# Minibinder mutants against glutathione S-transferase omega

The target is glutathione S-transferase omega from Amniota.

Target sequence: MSAASARSLGKGSAPPGPVPNGKIRLYSMRFCPYAQRILLVLQARGIGHEVININLKNKPEWFFTKSPLGLVPVLETSQGQLIYESNIICEYLDEAFPGKKLLPEDPYEKACQKMTLELFSKVPSLIISFVRGQNKEDCSGLKEELRKAFSKLDEALINKKTTFFGGNSISMIDYLIWPWFERLEPLELTECISHTPKLKLWMTATRKDPIVTTFFIDPKSYRSFFNLYLQNSIEACDYGL

Starting minibinder: GLTRAEKMFKQFAKENGVSELEGEVFVREFKEALAKKGIDPDKLNDEELKKAVDIEAKKYLDENMWR

The two are predicted to dock like this:
């Protein structure tokens, strides 16, 4: 994606035209961990798509017709159908397009991935609470809760005896949770996995996946984005462009 | 016209970089959340209302973090 195509649309921008036939559209933001879930799935499944980035600090008026809550990600089909909630979008993409699926066909193995997602489920909110409180109050309790969540994930890997959470090949569960692990280093939260050796090996293996590598953003860029975003800068979402 | 809750959140939104359209979404969801609890925000005194707005505004900011 060129720098011009990647630049976010803000207040006063023209609404985009209809999604081209044979394509789907993702309304996104370059640093959003929820949108990254969809980008990983789209790439892993080879699904033809386009991306429109939204300035989250200066949201265009027309975007609220695509997303009543004003949130990214949202998926729009060529028929104008709108799908939101990042995990729901990912499952839709896996079901709606032909090819090798990221969720296993076996009902028990599919349920296992969903149970693992449940073990992970508090991690996004813990990280967000840490970011909002890190220079204002003691964060030791939040870090301890993160360590407990990571211990549960480490135990799941120990018990499954595989490289990835769904087996020895990367799959849906790994792509759904990776975006938050990518952000541990720029937030200086990697100490929270010091006691979880299988999870550390999982991070190293997942980082090497070509799909993950395609969308990986370096820690310095994340830190610059985080600083601008917390300062409510309308330039935050376009950092580096 | 704006109710007291809408005015409180609009001030909060200015201080935290939340757009006017996002403020309208918040107010709608805030009213719905209180209605589910059987609470009319117009019947709360200012201290009670501010506490309710602060709780829901924090949730809104957390839910909107990076999205």
């Amino acid at each position: 994606m060129s720098a011009a195509s990647a630049r976010s649309l803000g207040k006063g921008s023209a609404p985009p035209g209809p999604v081209p036939n044979g394509k789907i559209r993702l309304y996104s933001m370059r640093f959003c961990p929820y949108a990254q879930r969809i980008l990983l799935v789209l790439q892993a499944r080879g699904i033809g798509h386009e991306v429109i980035n939204i300035n989250l600090k200066n949201k265009p008026e027309w975007f609220f017709t695509k997303s009543p809550l004003g949130l990214v990600p949202v998926l729009e089909t060529s028929q104008g159908q709108l799908i939101y909630e990042s995990n729901i979008i990912c499952e839709y993409l896996d079901e709606a397009f032909p090819g090798k699926k990221l969720l296993p066909e076996d009902p028990y193995e599919k349920a296992c991935q969903k149970m693992t997602l449940e073990l992970f489920s508090k991690v996004p909110s813990l990280i967000i609470s840490f970011v909002r409180g890190q220079n204002k109050e003691d964060c030791s309790g939040l870090k301890e809760e993160l360590r407990k969540a990571f211990s549960k994930l480490d135990e799941a890997l120990i018990n499954k005896k595989t490289t990835f959470f769904g087996g020895n090949s990367i799959s849906m569960i790994d792509y759904l949770i990776w975006p938050w692990f990518e952000r541990l280093e720029p937030l200086e939260l990697t100490e929270c996995i010091s006691h979880t050796p299988k999870l550390k090996l999982w991070m190293t293996a997942t980082r090497k996946d070509p799909i993950v590598t395609t969308f990986f953003i370096d820690p310095k860029s994340y830190r610059s984005f985080f600083n601008l975003y917390l300062q409510n800068s309308i330039e935050a979402c376009d950092y580096g462009l | 016209g704006l109710t007291r809750a809408e005015k409180m959140f609009k001030q909060f939104a200015k201080e935290n970089g939340v757009s006017e359209l996002e403020g309208e979404v918040f107010v709608r969801e805030f009213k719905e959340a209180l209605a589910k609890k059987g609470i009319d925000p117009d019947k709360l005194n200012d201290e009670e209302l501010k506490k309710a707005v602060d709780i829901e505004a924090k949730k809104y900011l957390d839910e909107n973090m990076w999205r």

All structures here are computed, as is every verdict on whether a mutation strengthens, weakens or maintains binding; nothing is measured.

## 1. L21V+V25I+W66I

This triple mutant is predicted to be strongly deleterious. In the parent, binder L21 and V25 sit on helix 2, covering target E61, F64 and L69 between them. W66, in the binder's C-terminal loop, nestles among target P33, I127, V131, F225, F226 and Y229.

The mutant cannot be placed reliably on the target. Isoleucine may be a poor substitute for a broad ring among aromatic neighbours, but none of the mutations is isolated here. The starting design remains the parent.

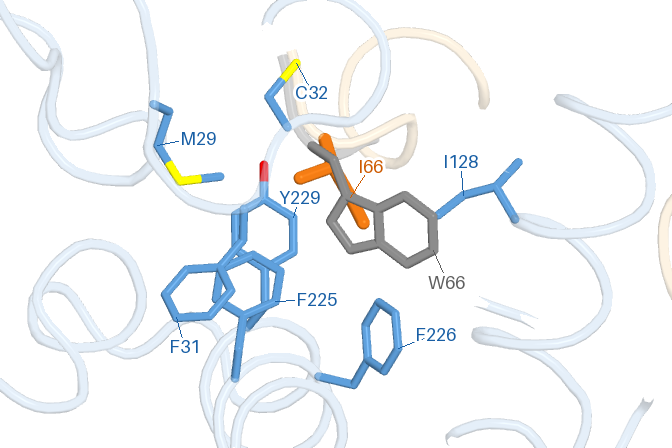
W66I near target I128, F225, F226 and Y229, with the old side chain gray, the new one orange and target residues blue. The close-ups each come from a single predicted structure, whose polar contacts are dashed; the discussion ignores those that don't recur across predictions.

## 2. E22D+M65A+W66Y

The prediction for this combination is strongly deleterious, so it is dropped. Binder E22 on helix 2 normally forms a salt bridge with target K59, while loop residue M65 lies against target I128, R132 and Y229.

No dependable bound structure emerges. Alanine removes most of methionine's nonpolar surface, and tyrosine brings a hydroxyl to the largely hydrophobic site of W66. Either could hurt, though their effects cannot be separated from each other or from E22D.

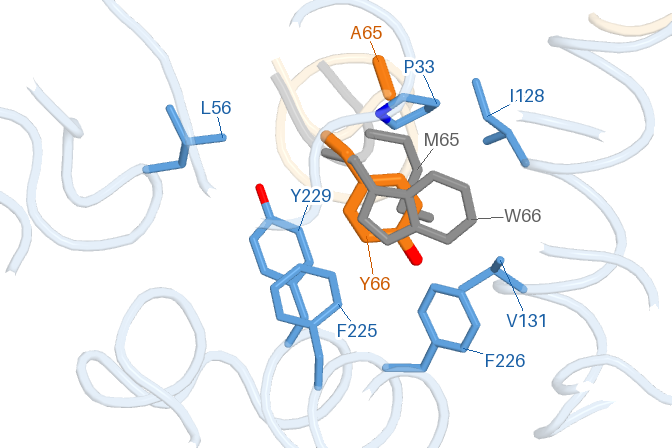
W66Y and M65A with target P33, I128, V131, F225, F226 and Y229.

## 3. E22W

E22W is predicted to be deleterious and is not kept. The parent's glutamate rests against target K59 and F64 and pairs with the lysine's charge. Tryptophan cannot make that salt bridge and needs much more room. Lost charge and added bulk are both plausible causes, but the mutant's placement is too uncertain to tell.

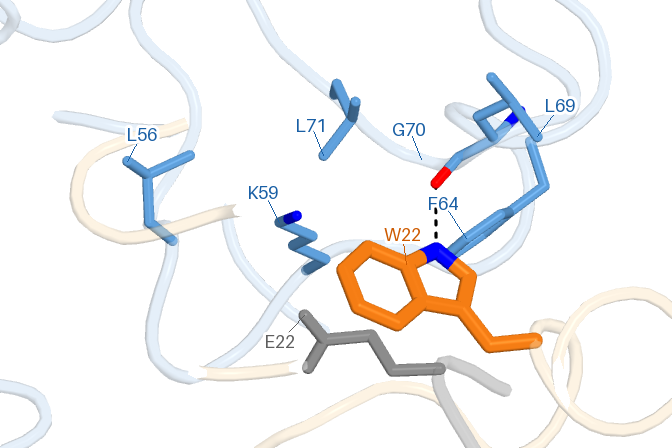
E22W beside target K59, F64, L69 and L71.

## 4. K58E

This charge reversal on helix 3 is predicted to be beneficial. Binder K58 has no consistent partner on the target, whereas E58 forms a salt bridge with target R132. The likely gain is that a positive charge near the arginine becomes a complementary negative one. K58E is carried forward.

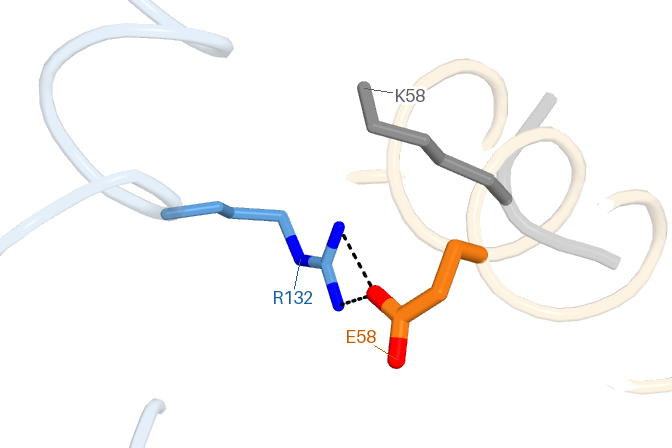
K58E and target R132.

## 5. S19N

S19N is predicted to be neutral. The serine, in a binder loop, only grazes target F64. Asparagine hydrogen-bonds to the backbone of target K59, and binder N16 gains a backbone hydrogen bond to target N232. Such bonds often just replace bonds to water, which may be why they bring no clear advantage. The parent keeps S19.

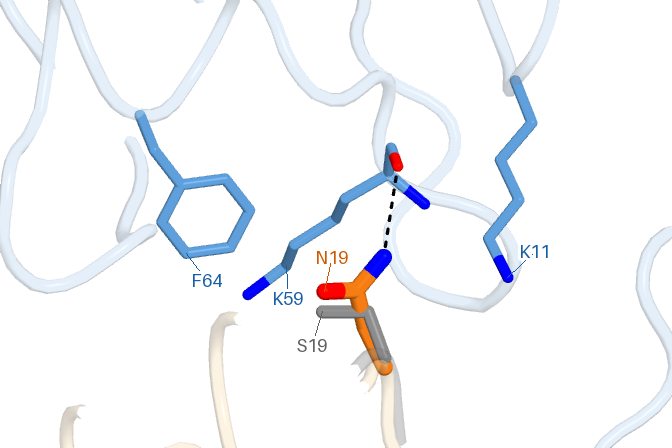
S19N with target K11, K59 and F64.

## 6. L21Y+R28M+R67W

Together, these mutations are predicted to be strongly deleterious. On the parent's helix 2, L21 contacts target E61 and F64, and R28 brushes target L69. The binder's terminal R67 lies against target Y34 and V72.

Modelling yields no trustworthy complex for the mutant. It introduces bulky rings at occupied interface positions and removes positive charge, so there are several possible culprits. All three mutations are discarded.

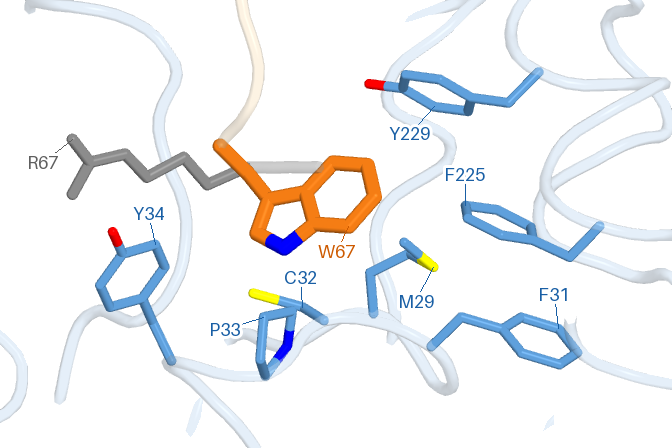
R67W near target C32, P33, Y34, F225 and Y229.

## 7. W66F

The predicted effect of W66F is neutral. In the current parent, the tryptophan contacts target P33, I128, V131, W180, F225, F226 and Y229. Phenylalanine loses I128, V131 and W180 but holds the rest, and makes a backbone hydrogen bond to Y229.

A smaller aromatic ring therefore seems sufficient, perhaps because it still meets the proline and the cluster around F226 on the target. W66 stays in the parent.

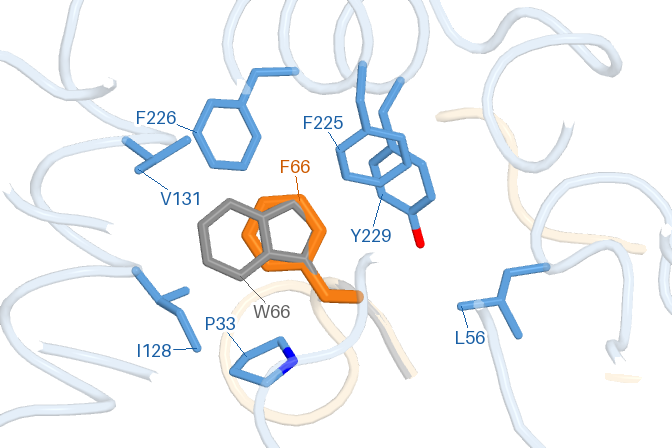
W66F among target P33, I128, V131, F225, F226 and Y229.

## 8. R67M

On its own, R67M is predicted to be strongly deleterious. The arginine sits against target Y34 and V72, while the methionine mutant has no well-defined binding mode. Methionine is also long and flexible, which suggests that the charged, flat guanidinium group matters. The parent shows no salt bridge here, however, so the contacts do not fully explain the size of the loss. R67 is retained.

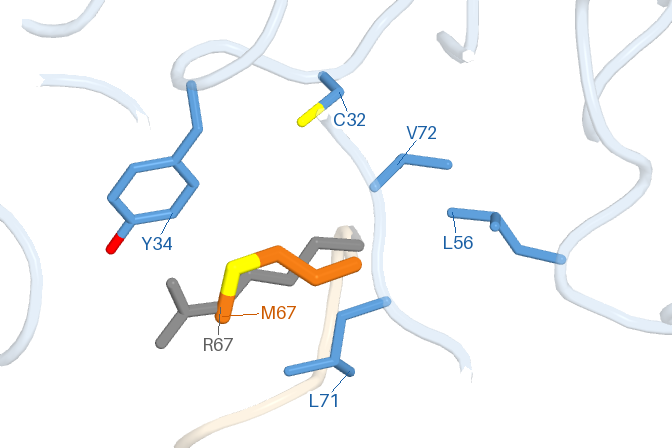
R67M with target C32, Y34, L71 and V72.

## 9. E22D+D62I

This pair is predicted to be beneficial, and both mutations enter the parent. The shorter D22 keeps the salt bridge to target K59 but gives up contact with target F64. On helix 3, D62I trades a salt bridge with target R132 for packing against target S125 and I128.

Covering I128 with a branched hydrophobic side chain may be worth more than the lost ion pair, especially as binder E58 already engages R132. Neither mutation is tested alone, so the credit belongs to the pair.

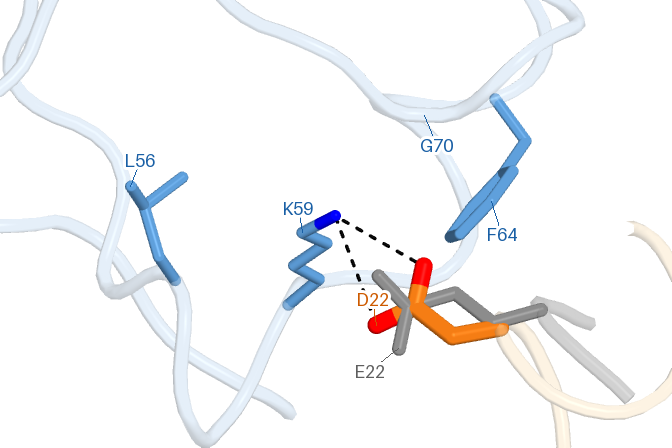
E22D beside target L56, K59, F64 and G70.

## 10. L21V

L21V alone comes out as deleterious in the prediction. Leucine reaches from helix 2 to target E61 and F64, but valine touches only F64. The shorter, beta-branched residue probably covers this patch less well, and it is also less favorable in a helix. The parent keeps its leucine.

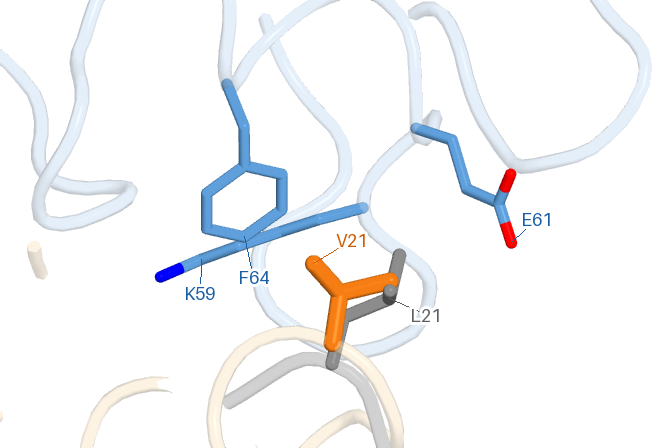
L21V with target K59, E61 and F64.

## 11. E58P

Proline at this position is predicted to be deleterious, so E58 stays. The salt bridge to target R132 disappears, and P58 finds no lasting contact in its place. Proline also lacks the backbone NH used in helical hydrogen bonding and may distort helix 3. Read with mutant 4, this supports an acid opposite the target's arginine.

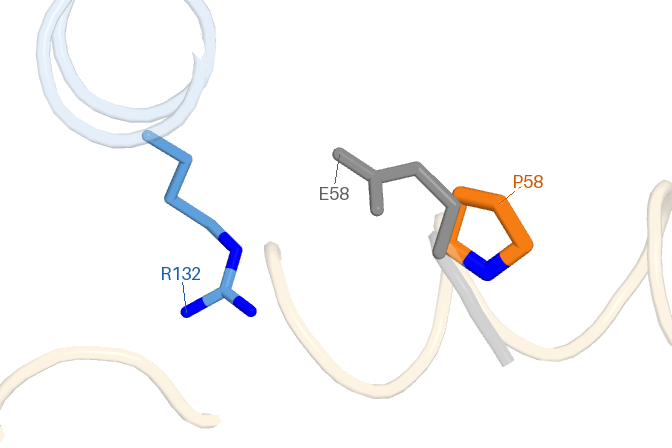
E58P and target R132.

## 12. E63R

A beneficial effect is predicted for E63R, which joins the parent. The helix 3 glutamate makes no persistent contact, whereas arginine reaches target L71. Its long aliphatic stem can lie against a leucine, which may explain the gain, although the change in charge could also contribute.

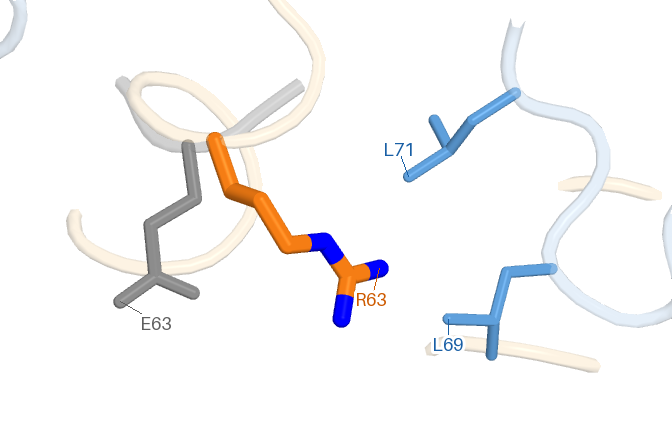
E63R near target L69 and L71.

## 13. E29L

E29L is predicted to be neutral and is not adopted on its own. The helix 2 glutamate only skims target L69, while leucine settles against it. Elsewhere, binder R63 gains a salt bridge with target E85. Both changes look chemically sensible, yet extra contacts in a model do not necessarily mean stronger predicted binding.

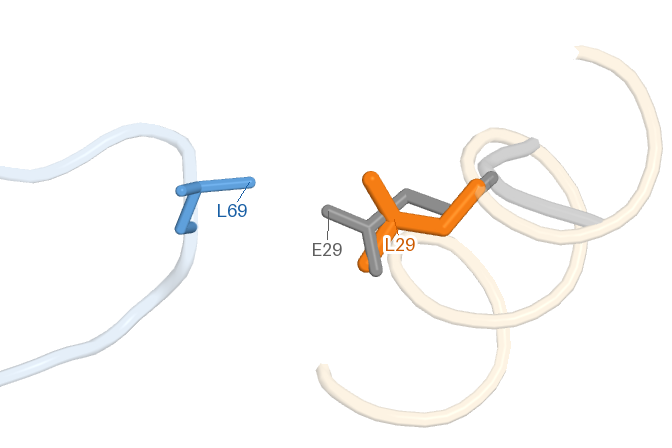
E29L beside target L69.

## 14. F9A+E29L+A57G

This triple mutant is predicted to be beneficial and becomes the parent. Binder L29 again meets target L69, and binder W66 picks up contact with target W180. Position 9 on helix 1 and position 57 on helix 3 have no stable target contact before or after.

Since E29L alone is neutral on the same parent, F9A, A57G or both appear to contribute, possibly in concert with L29. Smaller side chains might let the binder's helices settle differently, but the contacts do not establish a mechanism.

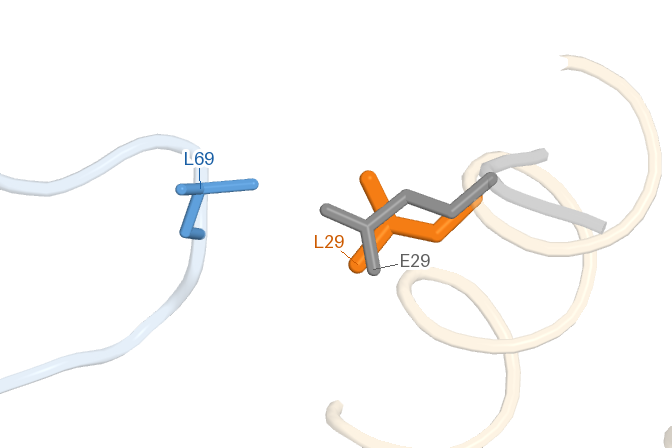
E29L, as part of the triple mutant, with target L69.

## 15. R67Y

R67Y is predicted to be strongly deleterious, leaving the parent unchanged. Arginine now contacts target Y34, L71 and V72, and tyrosine fails to keep V72. The rest of the binder's loop changes partners too: M65 gains target L230, and W66 exchanges target W180 for R183.

A rigid ring may seat the loop less well, but flexible methionine also fares badly. The simplest reading of both results is that this site prefers arginine's combination of reach, shape and charge.

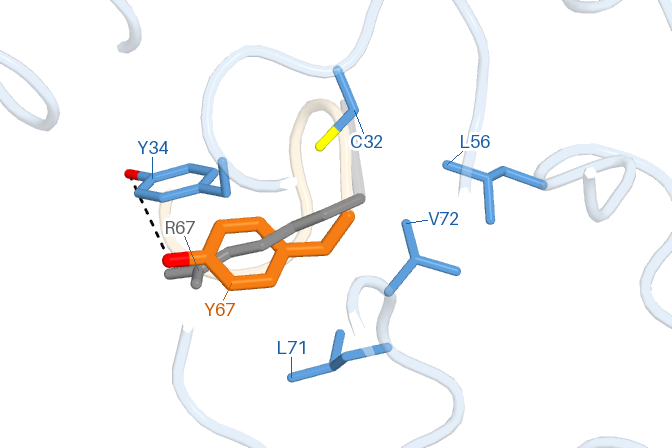
R67Y among target C32, Y34, L71 and V72.

## 16. R63E

Reverting to glutamate is predicted to be neutral. In this parent, binder R63 makes only glancing contact with target L69 and E85, and E63 has no regular partner. The L71 contact from mutant 12 is already absent at this position, so the value of R63 seems to depend on the surrounding sequence. The parent retains R63.

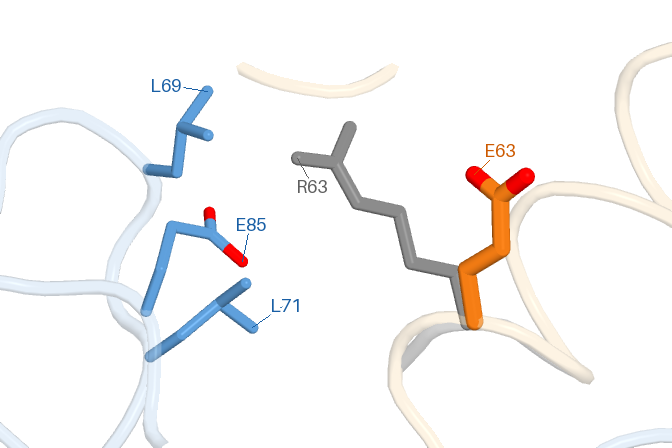
R63E near target L69, L71 and E85.

## The best design and what the target wants

Mutant 14 is the best overall. It carries F9A+E22D+E29L+A57G+K58E+D62I+E63R relative to the start and is predicted to bind far better, with a confidently modelled interface.

Final sequence: GLTRAEKMAKQFAKENGVSELDGEVFVRLFKEALAKKGIDPDKLNDEELKKAVDIEGEKYLIRNMWR

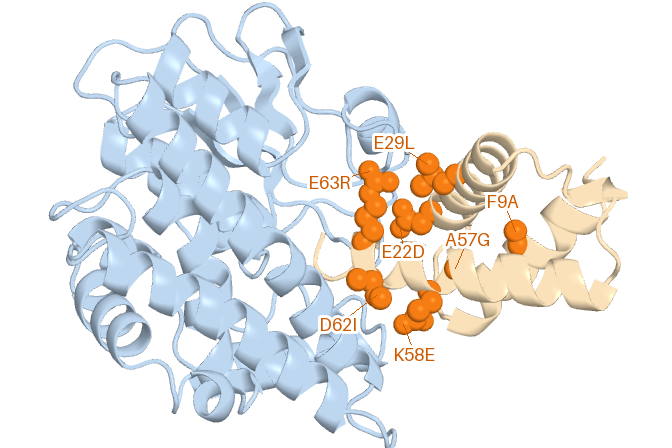
The whole final complex, with the target pale blue, the binder pale orange and side chains that differ from the start as orange spheres.

The predictions favor a C-terminal loop with an aromatic ring at binder position 66 and arginine at 67. Tryptophan or phenylalanine suits the site formed by target P33, F225, F226 and Y229, while R67 lies against target Y34, L71 and V72. Binder M65 adds packing on target I128, R132 and Y229, though its contribution is never isolated.

On helix 3, they favor an acid at 58 for target R132. Nearby, binder L61 rests on that arginine, and hydrophobic I62, introduced together with D22, covers target S125 and I128.

On helix 2, they favor leucine at 21 for target E61 and F64, and an acid at 22 for target K59. Binder V25 and L29 supply nonpolar surface around target L69, and binder R28 hydrogen-bonds to the backbone of target P68, though none of these three is shown to help individually.

The predictions argue most strongly against replacing R67, and also against shortening L21 to valine, putting tryptophan at 22, or having lysine or proline at 58. Isoleucine or tyrosine at 66 and alanine at 65 are suspect, but appear only alongside other mutations. Positions 19 and, in the final background, 63 tolerate the alternatives tried.